How can a binder grip a surface where acidic side chains crowd around exposed aromatic rings? Burying a ring is favorable, but stripping water from a neighboring carboxylate is costly unless a polar partner replaces it. This was the problem posed by the IS66 family insertion sequence element accessory protein TnpB from Lactobacillaceae. The binder was a nanobody, and numbering runs sequentially along each chain. All structures and binding effects here were computed by a predictive model, not measured in a laboratory.

Target: MNSDTEKDLKQLLAYTSYQKIYVITGKTDLRKGIDGLATFVKEEFDLDPFNNALFLFCGTKMDRFKALVWESDGFLLFYKRLENGRLLWPRKDSAAKLITQTQLKRFLQGFPLSPSVQPATIGAWY

Starting nanobody: DVQLVESGGGLVQPGGSLRLSCAASESIIGIDFLAWYRQGPGEQRELVAVIFSRGSTYYADSVKGRFTISRDNAKNMVYLLMSNLRPEDTAVYYCNRGSQGPWGQGTQVTVSS

Structure prediction before any mutation:
Amino acid sequence: MNSDTEKDLKQLLAYTSYQKIYVITGKTDLRKGIDGLATFVKEEFDLDPFNNALFLFCGTKMDRFKALVWESDGFLLFYKRLENGRLLWPRKDSAAKLITQTQLKRFLQGFPLSPSVQPATIGAWY
Amino acid sequence: DVQLVESGGGLVQPGGSLRLSCAASESIIGIDFLAWYRQGPGEQRELVAVIFSRGSTYYADSVKGRFTISRDNAKNMVYLLMSNLRPEDTAVYYCNRGSQGPWGQGTQVTVSS
């Protein structure tokens, strides 16, 4: 289980080499399946889940995230749950924000997640 | 299980129009999205158009402006109106719910002079 999760995270990082990376700020009900998350992205943020992009969602307990990406003829869904600690996820405003691969890599190492180029009015990230 | 049955395909000349239909065996209310895919000879199946539960849509770049997806929840129907058809639109067209199988037999669209 843990070794499979580590391989999945390396695969996730590989996908970000060719993708825009969106963080969905705030808490997301991760009980939505693949189709529900894709619909949420389209209907709430007017972003196309089938275009060259990867979307990150944080669960309501702040201890898990999912990443959704379209590949050829299907979706891939990545999932990680922390057994200890909480994700340092942007909590204000339900919005879709671009981040870089470097920011994602640092987040996976336990650092806070932040946008690459922020507006002057970005709120608290915690 | 929701079964989806495609119909309305045929032979048409370039520039012509067809309307494909997708009949569902059960209510389509509550399905996150419904989609049309197509598969040409020797090709992978590709996404063509999507209609989401609240009516927003997605179209592949190759069909934007020429194809229109719609749904009729009362009749449990999804439609694909295809206009200004081109030879490269020749394929078997499939309707499916979300990103899941199983796939039906599809309906053949052939665009040829």

Each variant was built on the best design so far, called the template, and compared with it.

## Variant 1: R54K+G55D+Y58R

In the binder's CDR2, Arg54 formed salt bridges with target Glu43 and Glu44, Gly55 grazed Glu43, and Tyr58 lay against Asp48 and Phe50. Predicted affinity rose, and this variant became the template. Lys54 kept only the Glu44 bridge, and Asp55 added little contact. Arg58 preserved the packing and gained a salt bridge to Asp48, a plausible benefit, although the mutations were not separated.

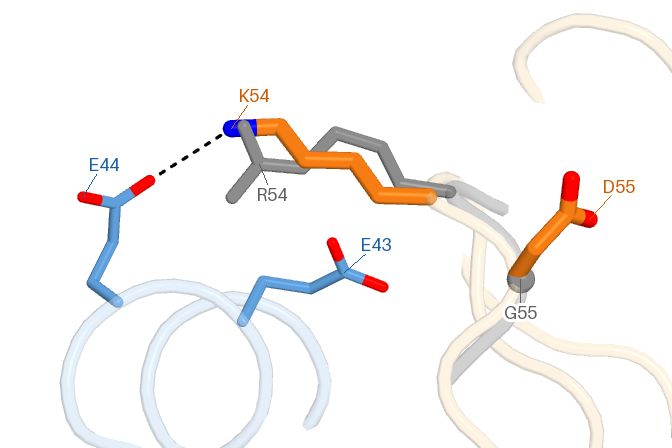
R54K and G55D near target Glu43 and Glu44, with old side chains gray, new ones orange and target residues blue. Here and below, any dashes link polar atoms that lie close in one sampled model; some don't hold up in repeat predictions, and the text doesn't count them.

## Variant 2: F52I+R58E+S99I

Binder Phe52 nestled among target Thr39, Lys42, Glu43, Pro49 and Phe50. Arg58 paired with Asp48, and Ser99 in CDR3 touched Phe75. The variant ranked far lower, with no reliable binding pose. Losing the ring or reversing the charge could each have contributed.

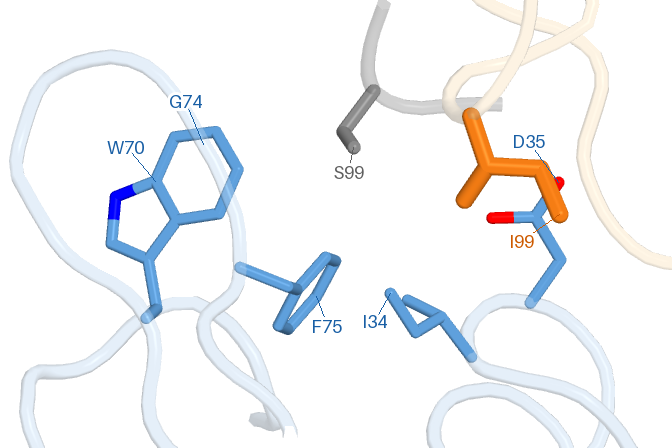
S99I overlaid on the template's pose, with target Ile34, Asp35, Trp70, Gly74 and Phe75.

## Variant 3: D32T

Asp32 in the binder's CDR1 rested on target Asp35 and Gly36 and hydrogen-bonded to the Gly36 backbone, while its own backbone bonded to Thr39. Predicted affinity fell. Thr32 retained the Asp35 and Thr39 contacts but lost Gly36, suggesting that the carboxylate suited this stretch of helix despite the nearby acid.

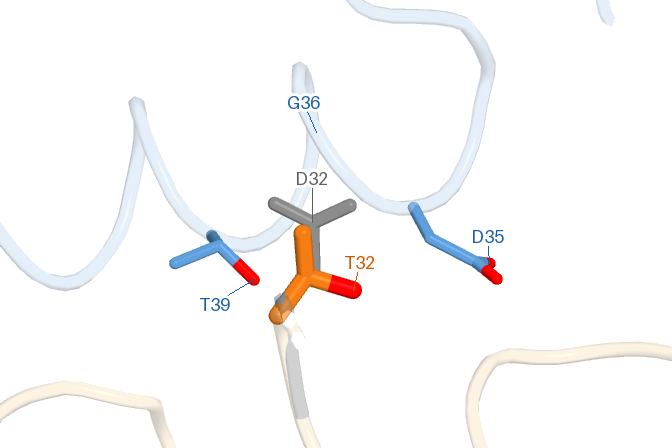
D32T beside target Asp35, Gly36 and Thr39.

## Variant 4: F52V

Here only binder Phe52 changed, the ring lying between the target's Thr39–Glu43 helical segment and its Pro49–Phe50 loop. Predicted affinity dropped sharply, and no dependable pose emerged. Valine is hydrophobic too, but was probably too small to span both surfaces.

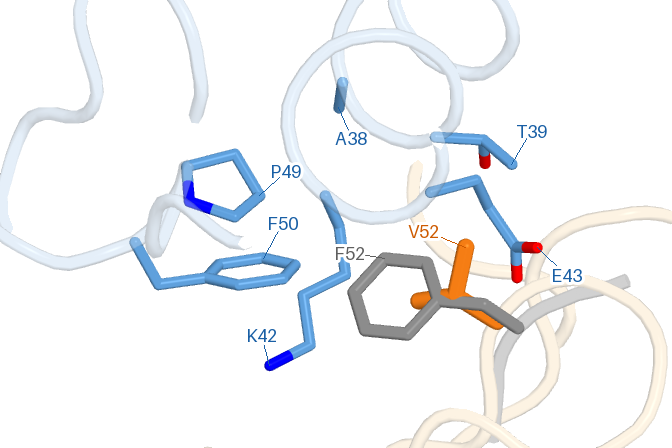
F52V overlaid on the template's pose, with target Ala38, Thr39, Lys42, Glu43, Pro49 and Phe50.

## Variant 5: S99N

Binder Ser99 leaned on target Phe75. Its replacement ranked about level with the template, which stayed in place. Asn99 made no persistent contact, but neighboring Gln100 gained a hydrogen bond to target Asp35, perhaps offsetting the loss.

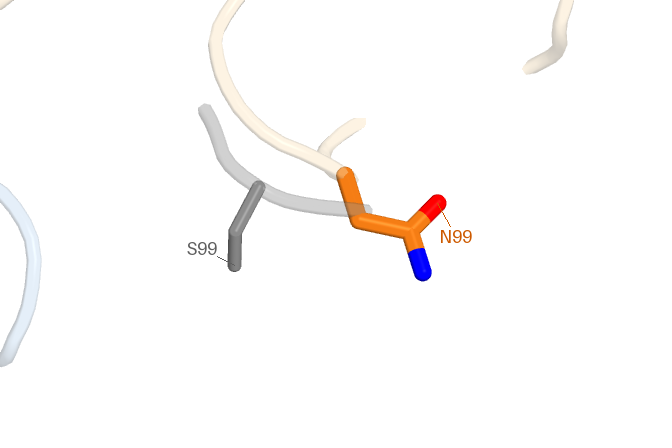
S99N, with the template overlaid on the variant's pose and no target residue close enough to draw.

## Variant 6: I29S+D55G+R58H

Binder Ile29 had no lasting target contact, Asp55 brushed Glu43, and Arg58 engaged Asp48 and Phe50. This combination ranked lower. His58 still touched Phe50 but offered Asp48 a hydrogen bond instead of a salt bridge, and binder Asp32 lost its bond to Gly36. Histidine is mostly neutral, so weaker charge pairing was one possible cause.

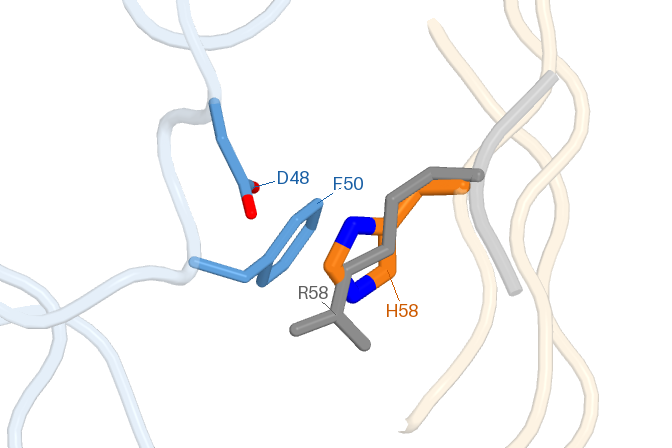
R58H beside target Asp48 and Phe50.

## Variant 7: D32S

Binder Asp32, with its contacts to target Asp35, Gly36 and Thr39, was exchanged for serine. The result was a fall in predicted affinity. Like threonine, serine kept Asp35 and Thr39 but gave up Gly36, so a short hydroxyl side chain apparently could not replace the carboxylate.

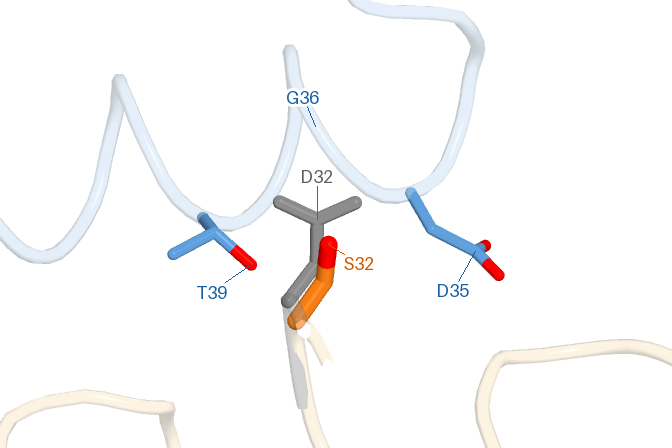
D32S beside target Asp35, Gly36 and Thr39.

## Variant 8: F52D+S53T+D55N

Binder Phe52 spanned the target's helix and loop, Ser53 bonded through its backbone to Glu43, and Asp55 skimmed that same glutamate. The variant ranked much lower and could not be placed with confidence. Putting a charge where the ring had packed was likely costly, though the other mutations may have contributed.

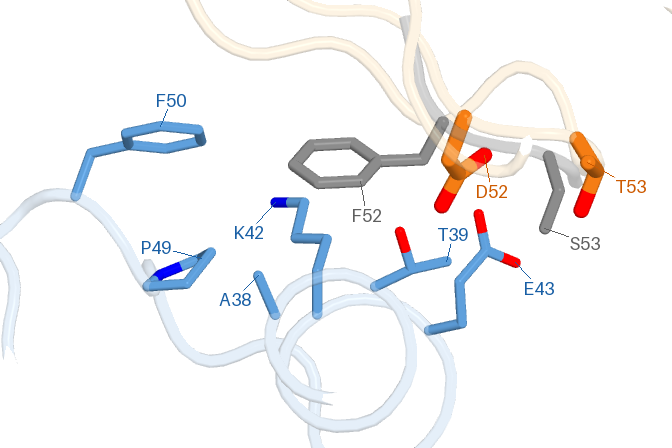
F52D and S53T overlaid on the template's pose, with target Ala38, Thr39, Lys42, Glu43, Pro49 and Phe50.

## Variant 9: R97Q

Arg97 in the binder's CDR3 only just reached target Asp35. Predicted affinity was essentially unchanged, and the template was retained. Gln97 had no regular target contact, so the arginine's charge had probably contributed little.

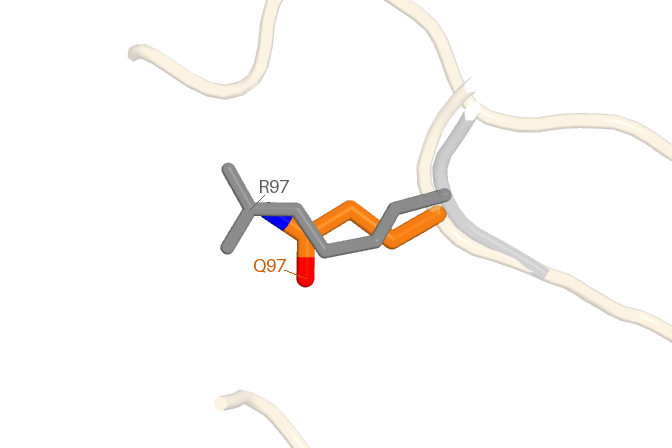
R97Q, with no target residue close enough to draw.

## Variant 10: D32Y+S56R+S99A

Binder Asp32 sat against target Asp35, Gly36 and Thr39, Ser56 touched Lys42 and hydrogen-bonded to Glu43, and Ser99 contacted Phe75. Predicted affinity fell steeply, leaving no credible pose. Two small residues had become bulky, so crowding was possible, but no single mutation could be blamed from this variant.

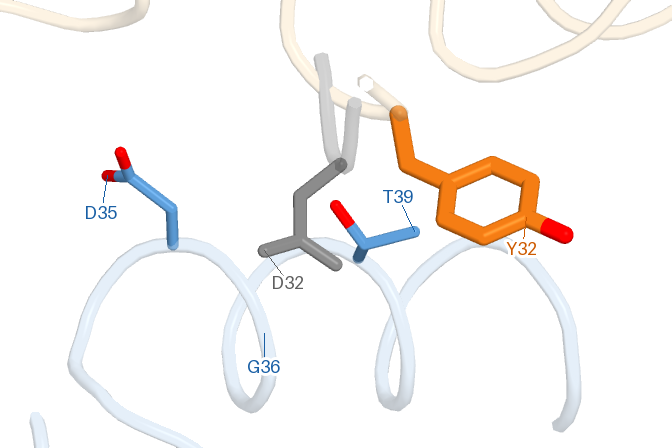
D32Y overlaid on the template's pose, with target Asp35, Gly36 and Thr39.

## Variant 11: K54D+D55G+Q100N

Binder Lys54 lay along target Glu43 and paired with Glu44. Asp55 was at the fringe of Glu43, and Gln100 had no consistent contact. The variant ranked far below the template, with an uncertain pose. Aspartate at 54 would face two glutamates, making repulsion a likely but unisolated cause.

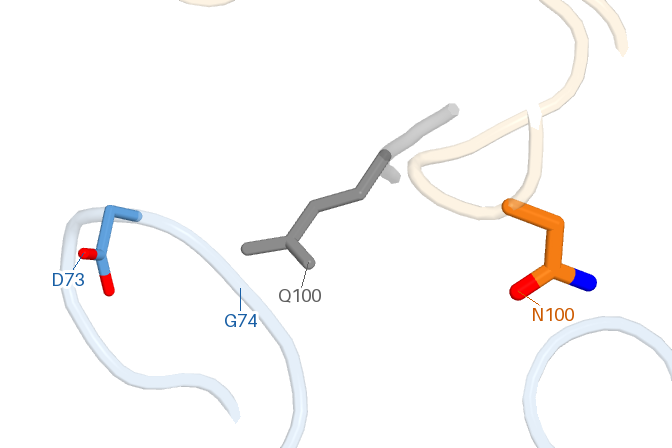
Q100N overlaid on the template's pose, with target Asp73 and Gly74.

## Variant 12: R58E

Binder Arg58, which touched target Phe50 and formed a salt bridge with Asp48, had its charge reversed. Predicted affinity declined. Glu58 found a new salt bridge with Lys42, and binder Phe33 gained contact with Phe75. However, Glu58 left Phe50 and sat near the like-charged Asp48, which presumably outweighed those gains.

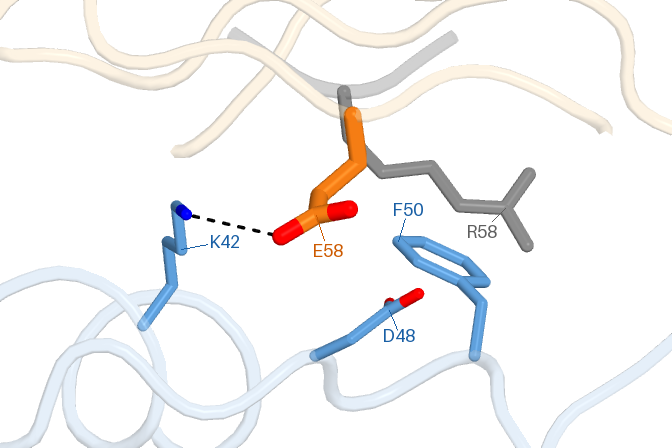
R58E among target Lys42, Asp48 and Phe50.

## Variant 13: S56R

Binder Ser56 fitted against target Lys42 and hydrogen-bonded to Glu43. With arginine there, the design ranked far lower and lacked a trustworthy pose. A long cation may have crowded or repelled Lys42. This mutation alone could have accounted for the outcome of variant 10.

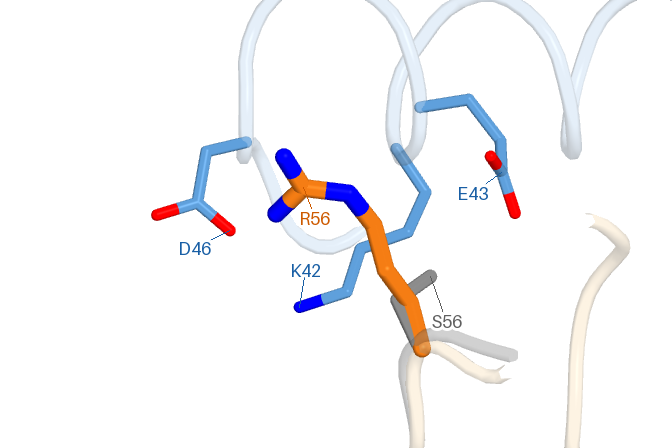
S56R overlaid on the template's pose, with target Lys42, Glu43 and Asp46.

## Variant 14: F33L

Phe33 in the binder's CDR1 pressed against target Asp35 and Phe50. The leucine variant ranked higher and became the template. Leu33 touched only Asp35, but CDR3 changed its contacts: the Gly98 backbone bonded to Asp35, and Ser99 traded Phe75 for Ile34. The smaller side chain may have let that loop settle against the target helix.

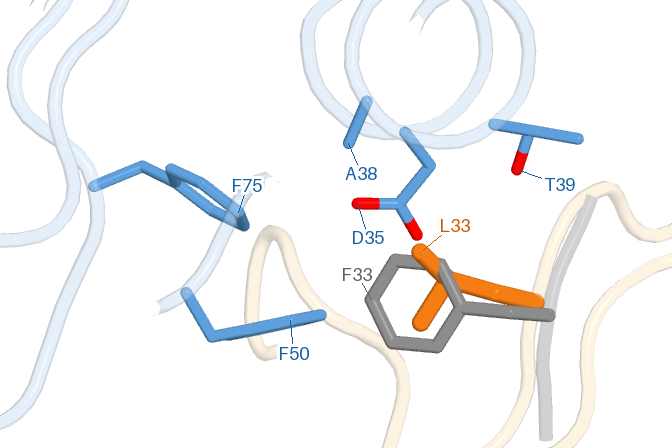
F33L among target Asp35, Ala38, Thr39, Phe50 and Phe75.

## Variant 15: L33G+S56G+G98A

Binder Leu33 rested on target Asp35, Ser56 now only brushed Lys42 and Glu43, and the Gly98 backbone bonded to Asp35. A large fall in predicted affinity followed, with no convincing pose. Glycine at 33 may have left a cavity, or alanine at 98 may have strained the loop.

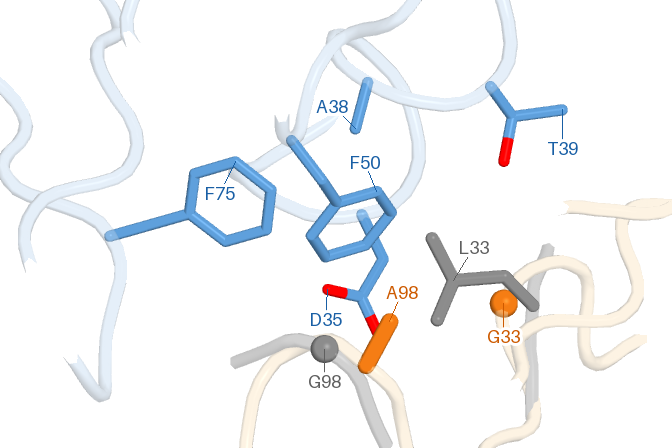
G98A and L33G overlaid on the template's pose, with target Asp35, Ala38, Thr39, Phe50 and Phe75.

## Variant 16: I29S+L33F+F52Y

Binder Ile29 had no stable contact, Leu33 touched target Asp35, and Phe52 occupied its site between helix and loop. The variant ranked lower. Tyr52 kept Thr39, Lys42 and Pro49 but lost Glu43 and Phe50. Phe33 regained Phe50 and Ser99 returned to Phe75, while the CDR3 contacts from Gly98 to Asp35, Ser99 to Ile34 and Gln100 to Asp73 disappeared. Either aromatic substitution could have been responsible.

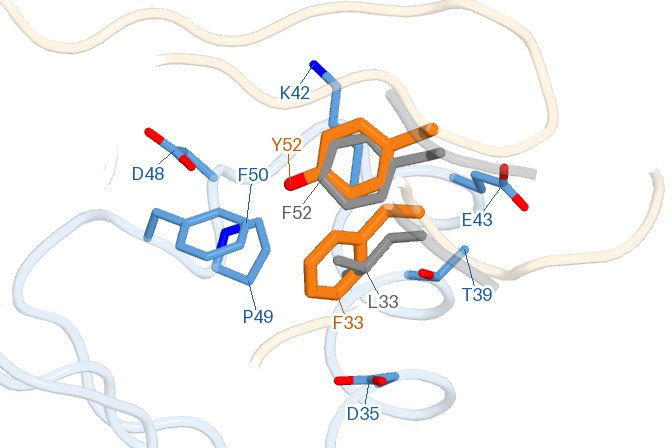
F52Y and L33F with target Asp35, Thr39, Lys42, Glu43, Asp48, Pro49 and Phe50.

## The overall design and its lessons

Variant 14 was the best design, carrying F33L+R54K+G55D+Y58R. It ranked far higher than the starting nanobody, and its interface was predicted with moderate confidence.

Final nanobody: DVQLVESGGGLVQPGGSLRLSCAASESIIGIDLLAWYRQGPGEQRELVAVIFSKDSTRYADSVKGRFTISRDNAKNMVYLLMSNLRPEDTAVYYCNRGSQGPWGQGTQVTVSS

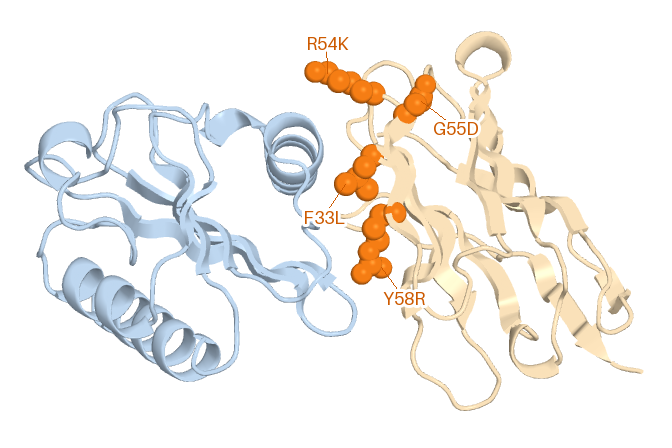
The final complex, with the target pale blue, the binder pale orange and the mutated side chains as orange spheres.

The predictions favored a hydrophobic core bordered by well-placed charges. Binder Phe52 anchored that core, while Leu47 and Val50, never varied, also covered target Phe50. At the border, the favored designs had cations at 54 and 58 facing target Glu44 and Asp48, and aspartate at 32 against Gly36. Leucine was preferred to phenylalanine at 33, with binder Gly98 and Ser99 bonding through their backbones to target Asp35. Position 97 tolerated glutamine, and 99 tolerated asparagine in an earlier template.

The predictions argued against shrinking the ring at 52, placing serine or threonine at 32, or putting an acid at 58 and probably at 54. They also disfavored arginine at 56: even on this acidic surface, positive charge was not welcome everywhere.